Scientist: The target is an archaeal DUF59 domain-containing protein, or possibly one domain of it: MATSEQTLQKIKETPYPRPLYAIAIEIKADWKNPSIHAVPYLDVLAVLPSIDSQYGLDSGSTIVVYFLSNALTWRGETARRIKEELNKMLKEVGEIDRVSTSVY

The starting minibinder is: SSPLSEEEERLMRELYEILAEAAAEAGDPDGITPEDVRRLLREMRKLMGASSGVSFLRAVVTHARTNPELREFLRELARFLREAQ

Modelled complex:
Amino acid sequence: MATSEQTLQKIKETPYPRPLYAIAIEIKADWKNPSIHAVPYLDVLAVLPSIDSQYGLDSGSTIVVYFLSNALTWRGETARRIKEELNKMLKEVGEIDRVSTSVY
Amino acid sequence: SSPLSEEEERLMRELYEILAEAAAEAGDPDGITPEDVRRLLREMRKLMGASSGVSFLRAVVTHARTNPELREFLRELARFLREAQ
């Protein structure tokens, strides 16, 4: 049992919603040779707390969309699970925005 | 011996100072040591592969200055690694 496996297990055990930087660590650990087109967005995810955060002119949700659009070649059980997790976050941000708009 | 570059040493020291101040503010009696930070960064490099480097460390330090959740995450991971030895 390597310390890296213990570290990844602790990160995986973080309750949803996990901070984006924790998710990014797991992505980098699983996707050993990420597409060069995904790397810039993955590096930004690695320093964002949430999908609602700002990175320059882009929201965290925009960075997540860019990452996912460039991660089509990332495959496997971990990839499937994390893509589902990120898509769930995107859906919830859209649902929150629709609810907020209807209240005002 | 091939020590860390001046920039890497400065960034590691700055991260240590950021996390140590956060531990003090949280009332953490065990605190954070420079060795905790070195161990944390070694583990991050193993998990992230060769792509982790000075630019990643620079980004982490930059964002840790203003992001309390990132500071707490890094402190918790450093403590976990200390206890896992």

Colleague: None of these binders has been made or tested; all structures and binding effects are predictions.

Scientist: What is the predicted effect on binding of mutating the binder's Met44 to His, Leu47 to Ala and Phe80 to Tyr?

Colleague: Negative. In helix 2, Met44 packs on target Ile25, and Leu47 on target Ser4, Thr7, Leu8 and Ile25. In helix 4, Phe80 meets target Gln6 and Lys10. The mutant has no reliable pose, but smaller or more polar side chains may cover these patches poorly. The start remains the reference, our best design so far.

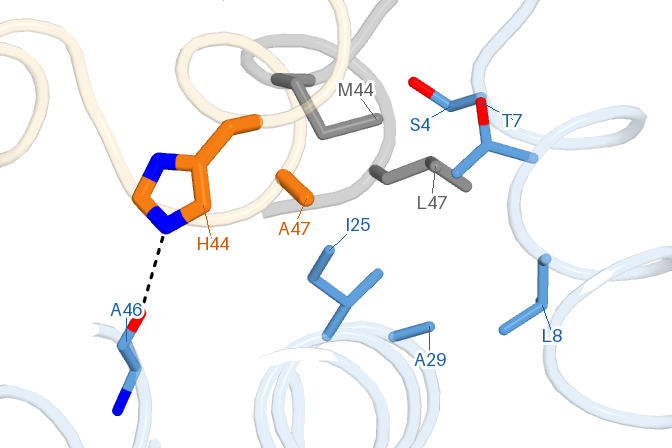
Leu47 to Ala and Met44 to His near target Leu8 and Ile25, with old side chains gray, new ones orange and target residues blue. Each close-up shows one of several predicted models, with close polar atoms joined by dashes; the text counts only contacts that most of the models share.

Scientist: True or false: Phe73 to Glu with Phe80 to Tyr is predicted to favor binding.

Colleague: False; it disfavors binding. Phe73, in helix 4, rests on target Tyr21, Ala22 and Ile25. The new pose is uncertain, but a charge probably suits that hydrophobic patch badly.

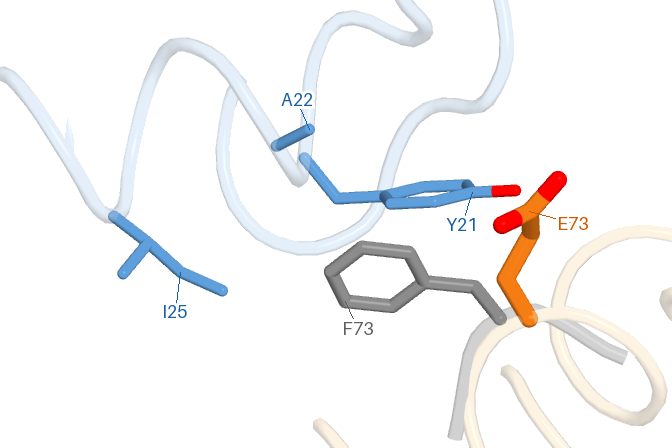
Phe73 to Glu, overlaid on the earlier pose, with target Tyr21, Ala22 and Ile25.

Scientist: Will Phe73 to Ile with Leu77 to Arg strengthen predicted binding?

Colleague: No, it weakens, and no convincing pose emerges. Isoleucine is hydrophobic but lacks the broad ring, while arginine adds a long, charged chain where Leu77 only grazes target Thr7. Either could be responsible.

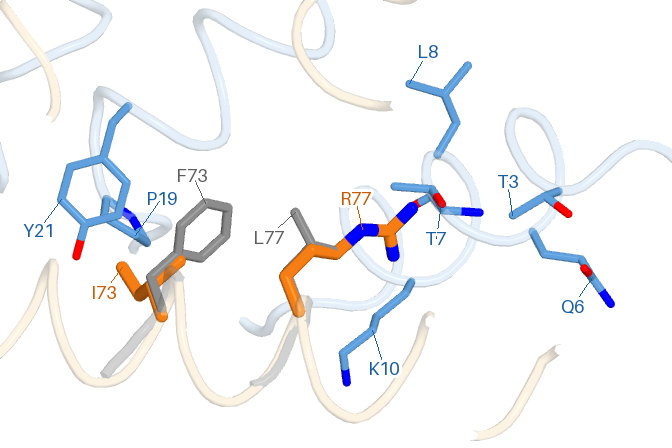
Phe73 to Ile and Leu77 to Arg, overlaid on the earlier pose, near target Thr7, Lys10 and Tyr21.

Scientist: Does Phe80 to Tyr alone leave predicted binding unchanged?

Colleague: Yes, roughly, so the other mutations probably drove the first two losses. Tyrosine keeps the ring, though the pose is too uncertain to say whether it still meets target Gln6 and Lys10. The reference stays.

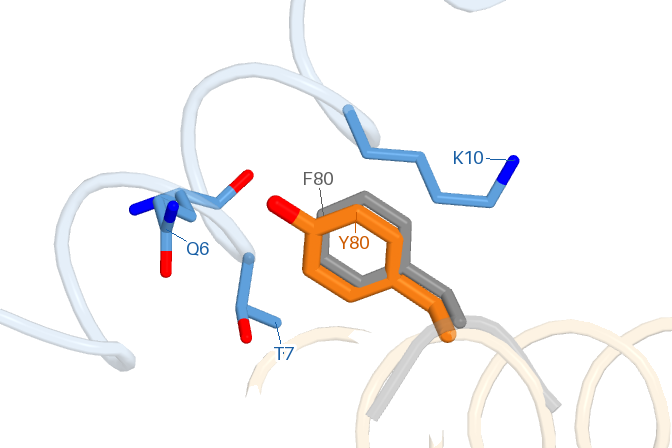
Phe80 to Tyr, overlaid on the earlier pose, with target Gln6, Thr7 and Lys10.

Scientist: What do Glu43 to Thr and Met44 to Glu do to predicted binding?

Colleague: They lower it. Glu43, in helix 2, hydrogen-bonds to target Ser4 and packs on target Thr3, Ser4 and Thr7. Threonine may be too short for that, and Glu44 would put a charge beside target Ile25, though there is no dependable pose to check.

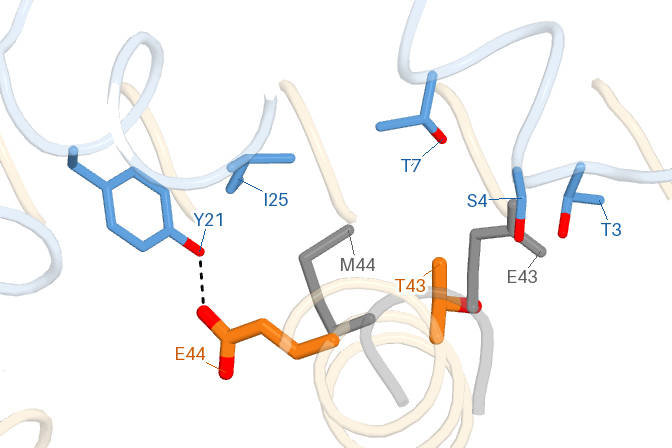
Glu43 to Thr and Met44 to Glu, near target Ser4, Thr7 and Ile25.

Scientist: True or false: Leu11 to Glu should favor binding.

Colleague: True in the predictions, and it becomes the reference. Neither side chain at this helix 1 position steadily touches the target, so the effect is presumably indirect. Glu43 gains a hydrogen bond to target Thr7 but loses packing on target Thr3 and Ser4. The binder's Met44 and Val60 now meet target Tyr21, while Phe73 leaves it.

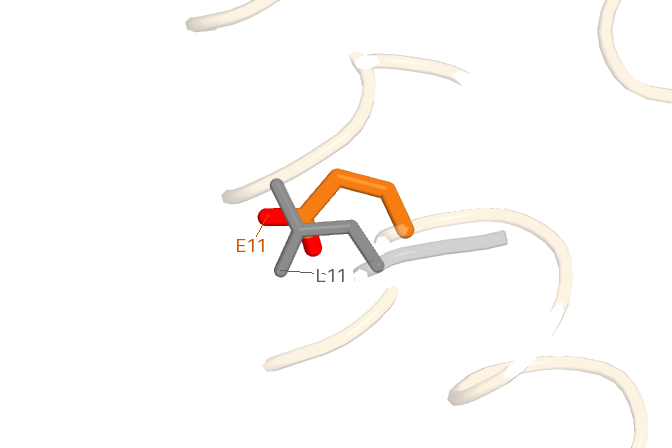
Leu11 to Glu, with the old binder overlaid on the new pose and no target residue close enough to draw.

Scientist: Will Glu43 to Arg, Leu47 to Glu and Leu74 to Ile engage the target more strongly?

Colleague: No, predicted binding is far weaker, with no trustworthy pose. Arginine reverses the charge of a residue hydrogen-bonded to target Ser4 and Thr7, and glutamate replaces a leucine packed on target Ile25. Leu74 only brushes target Tyr21, making it a less obvious suspect.

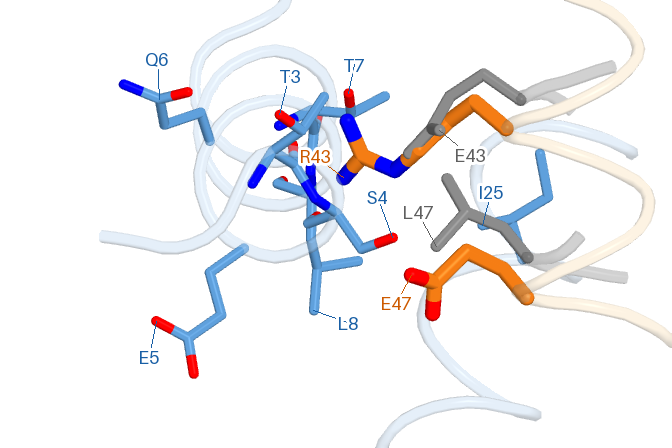
Leu47 to Glu and Glu43 to Arg, overlaid on the earlier pose, near target Ser4, Thr7 and Ile25.

Scientist: Do Phe73 to Asn and Ala84 to Arg leave binding unchanged?

Colleague: No, predicted binding falls sharply and the pose is unresolved. In this reference Phe73 covers target Thr14, Pro19 and Ala22, whereas Ala84 hardly reaches target Gln6. Losing the ring again looks costly, although it is never changed alone.

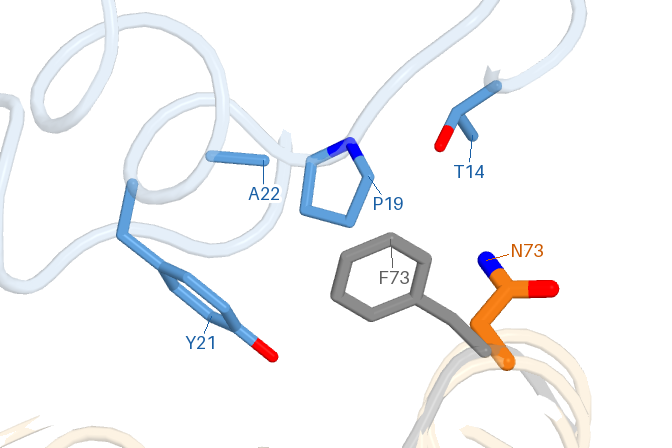
Phe73 to Asn, overlaid on the earlier pose, with target Thr14, Pro19, Tyr21 and Ala22.

Scientist: How do Lys46 to Glu, Leu47 to Ile and Leu81 to Ile affect predicted binding?

Colleague: Positively, by a large margin, and all three enter the reference. The binder shifts. Ile47 keeps target Ser4 and Thr7, trades target Ile25 for Ala29, and forms a backbone hydrogen bond to target Lys32. Glu46 packs on target Ser4, where lysine made a hydrogen bond, and Ile81 settles onto target Thr3 and Thr7, which leucine only skimmed.

The binder's Met44 and Phe56 take over target Ile25, while Glu43 gives up its hydrogen bonds and packs on target Thr3. The branched isoleucines may fit this arrangement better, but no single mutation can be credited.

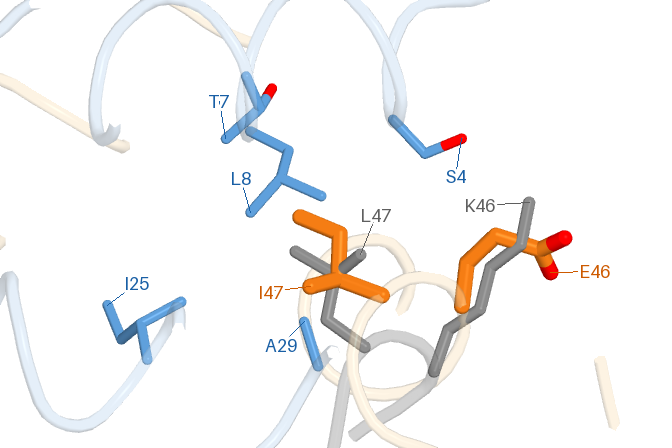
Leu47 to Ile and Lys46 to Glu, with the old binder overlaid on the new pose, near target Ser4, Ile25 and Ala29.

Scientist: True or false: Thr62 to Arg with Glu69 to Pro is expected to favor binding.

Colleague: True, and both are carried forward. Position 62, in helix 3, has no lasting target contact either way. Pro69 keeps the backbone hydrogen bond to target Tyr21 and the packing on target Pro49, and adds packing on that tyrosine. Proline often sits well against aromatic rings and may steady the start of helix 4, though Arg62 could also contribute.

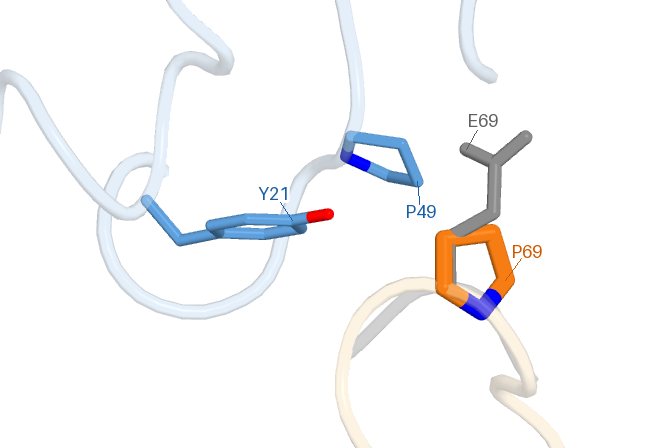
Glu69 to Pro, with target Tyr21 and Pro49.

Scientist: Will Ser55 to Gly, Pro69 to Asn and Leu70 to Gly tighten predicted binding?

Colleague: No, it becomes far weaker. Ser55, in helix 3, hydrogen-bonds to target Lys28 and Asp43, and glycine loses both bonds. Asn69 makes no steady contact, and Gly70 barely meets target Tyr21, where leucine packed on it and on target Val47. The binder shifts, and its new contacts elsewhere apparently cannot compensate.

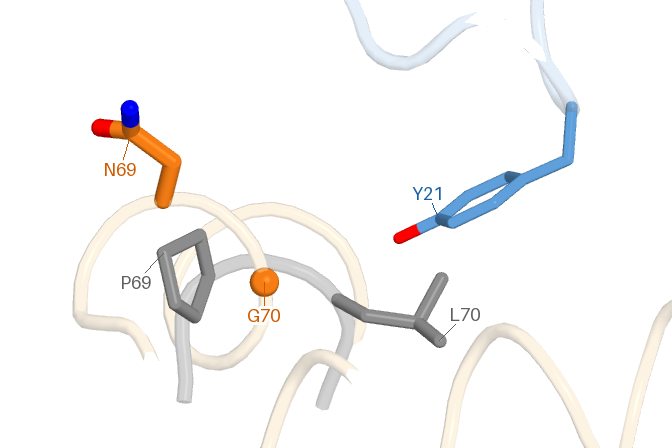
Leu70 to Gly and Pro69 to Asn, with the old binder overlaid on the new pose, beside target Tyr21.

Scientist: Do Leu70 to Trp and Gln85 to Ser leave predicted binding unchanged?

Colleague: No, it drops steeply. Trp70 keeps target Tyr21 but loses target Val47, while the terminal residue 85 grazes target Thr3 either way. The binder's His63 gains a hydrogen bond, but Met44 and Phe56 leave target Ile25, and Ser55 loses target Asp43. The bulky ring may be nudging the surfaces apart.

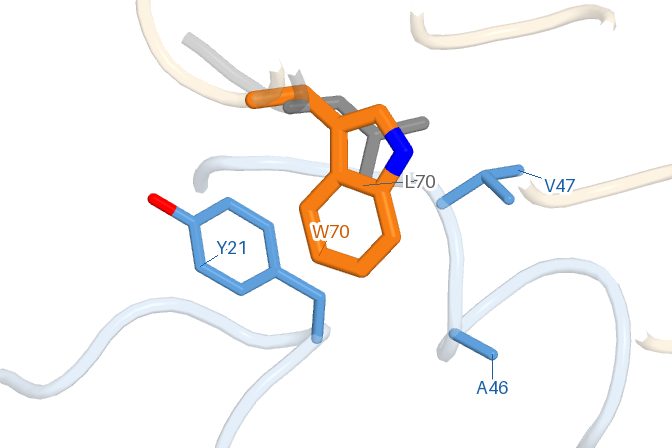
Leu70 to Trp, with target Tyr21, Ala46 and Val47.

Scientist: What is the predicted effect of Glu46 to Gln?

Colleague: Neutral, so the reference keeps glutamate. It lightly touches target Ser4 and Lys32, and glutamine only Ser4. The negative charge seems to matter little here.

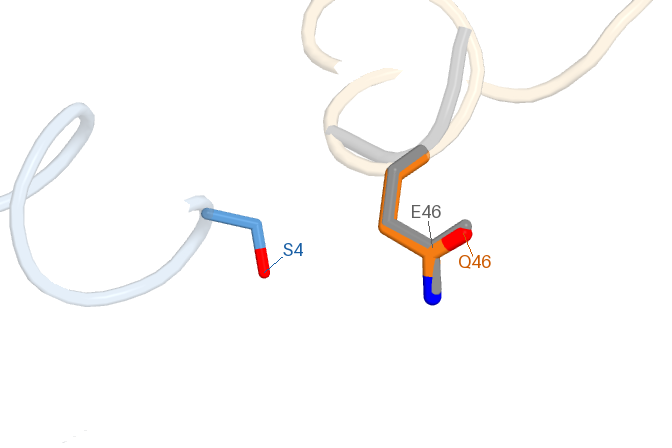
Glu46 to Gln, beside target Ser4.

Scientist: True or false: Glu43 to Leu with Pro69 to Ile should favor binding.

Colleague: False; it strongly disfavors predicted binding. Leu43 extends its packing from target Thr3 to Ser4 and Thr7, but cannot make the hydrogen bond to the Ser4 backbone that glutamate has in this reference. Ile69 keeps proline's packing but loses the bond to target Tyr21. The binder's Leu77 also leaves target Lys10, and Ile81 leaves target Thr3. Hydrophobic contact seems a poor substitute for those bonds.

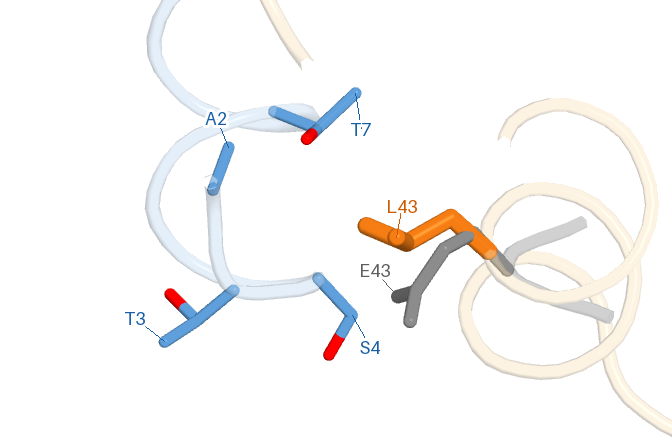
Glu43 to Leu, near target Thr3, Ser4 and Thr7.

Scientist: Will Ile47 to Met engage the target more strongly?

Colleague: No, about as strongly in the predictions, so isoleucine stays. Methionine loses target Ala29 but keeps target Ser4, Thr7 and Leu8 and the backbone bond to target Lys32. Another sizeable hydrophobic chain apparently serves here.

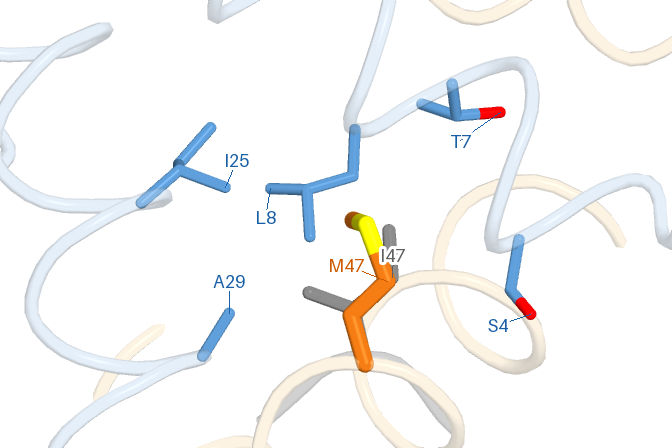
Ile47 to Met, with target Ser4, Thr7, Leu8 and Ala29.

Scientist: Do Glu43 to Tyr and Ile81 to Leu leave predicted binding unchanged?

Colleague: No, it goes down a long way. Tyr43 packs on target Ser4 but loses the hydrogen bond and target Thr3. Leu81 only skims that threonine, and Ile47 loses target Thr7. Together they seem to loosen the hold on the target's first helix.

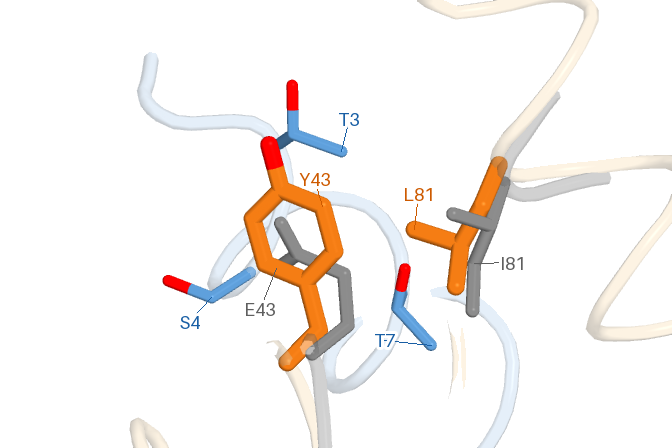
Glu43 to Tyr and Ile81 to Leu, near target Thr3, Ser4 and Thr7.

Scientist: What is the predicted effect of Leu77 to Phe with Phe80 to Ile?

Colleague: Strongly negative. Phe77 keeps leucine's packing on target Thr7 and Lys10 and adds target Ile11. Ile80 retains only target Lys10, losing Gln6 and Thr7. The ring may be more useful at 80, or may crowd position 77.

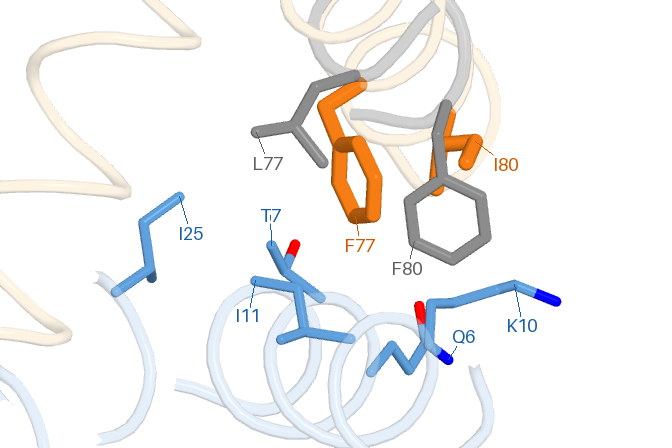
Leu77 to Phe and Phe80 to Ile, near target Gln6, Thr7, Lys10 and Ile11.

Scientist: True or false: Met48 to Asp, Pro69 to Met and Phe80 to Tyr are predicted to favor binding.

Colleague: False; they heavily disfavor it and leave no credible pose. Met48, in helix 2, packs on target Ile25 and Lys28, which a short, charged aspartate would probably cover poorly. Methionine also removes proline's rigidity beside target Tyr21. Tyr80 was about neutral alone in the starting design, so the other two are likelier causes.

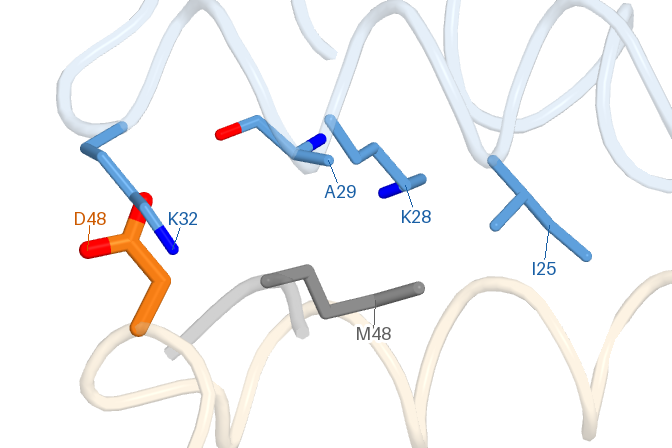
Met48 to Asp, overlaid on the earlier pose, near target Ile25 and Lys28.

Scientist: Which design is best overall?

Colleague: The one carrying Leu11 to Glu, Lys46 to Glu, Leu47 to Ile, Thr62 to Arg, Glu69 to Pro and Leu81 to Ile. It is predicted to bind far better than the start, with a confidently modelled interface: SSPLSEEEEREMRELYEILAEAAAEAGDPDGITPEDVRRLLREMREIMGASSGVSFLRAVVRHARTNPPLREFLRELARFIREAQ

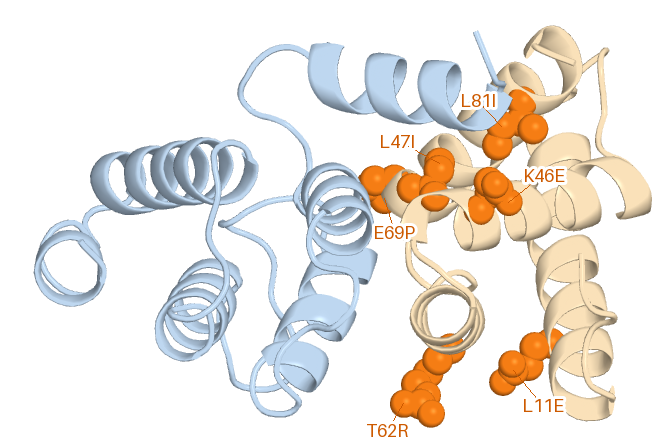
The final complex, with the target pale blue, the binder pale orange and side chains that differ from the start as orange spheres.

Scientist: What does this target want from a binder?

Colleague: The predictions favor hydrophobic cover of two regions. Around target Tyr21, Ile25 and Val47, that comes from the binder's Met44, Met48, Phe56, Pro69, Leu70 and aromatic Phe73. Along the target's first helix, it comes from isoleucine or methionine at 47, Leu77, a ring at 80, and Ile81.

They also favor keeping the hydrogen bonds: binder Glu43 to target Ser4, binder Ser55 to target Lys28 and Asp43, binder His63 to target Tyr55, and binder Asn67 to the target Val47 backbone. Position 46 accepts glutamate or glutamine, and Glu11 appears to help from outside the interface.

Most mutations come in groups, so individual blame is tentative. Still, the predictions argue against charged or small residues on the hydrophobic patches, glycine or tryptophan at 70, and replacing Glu43, Pro69 or Phe73.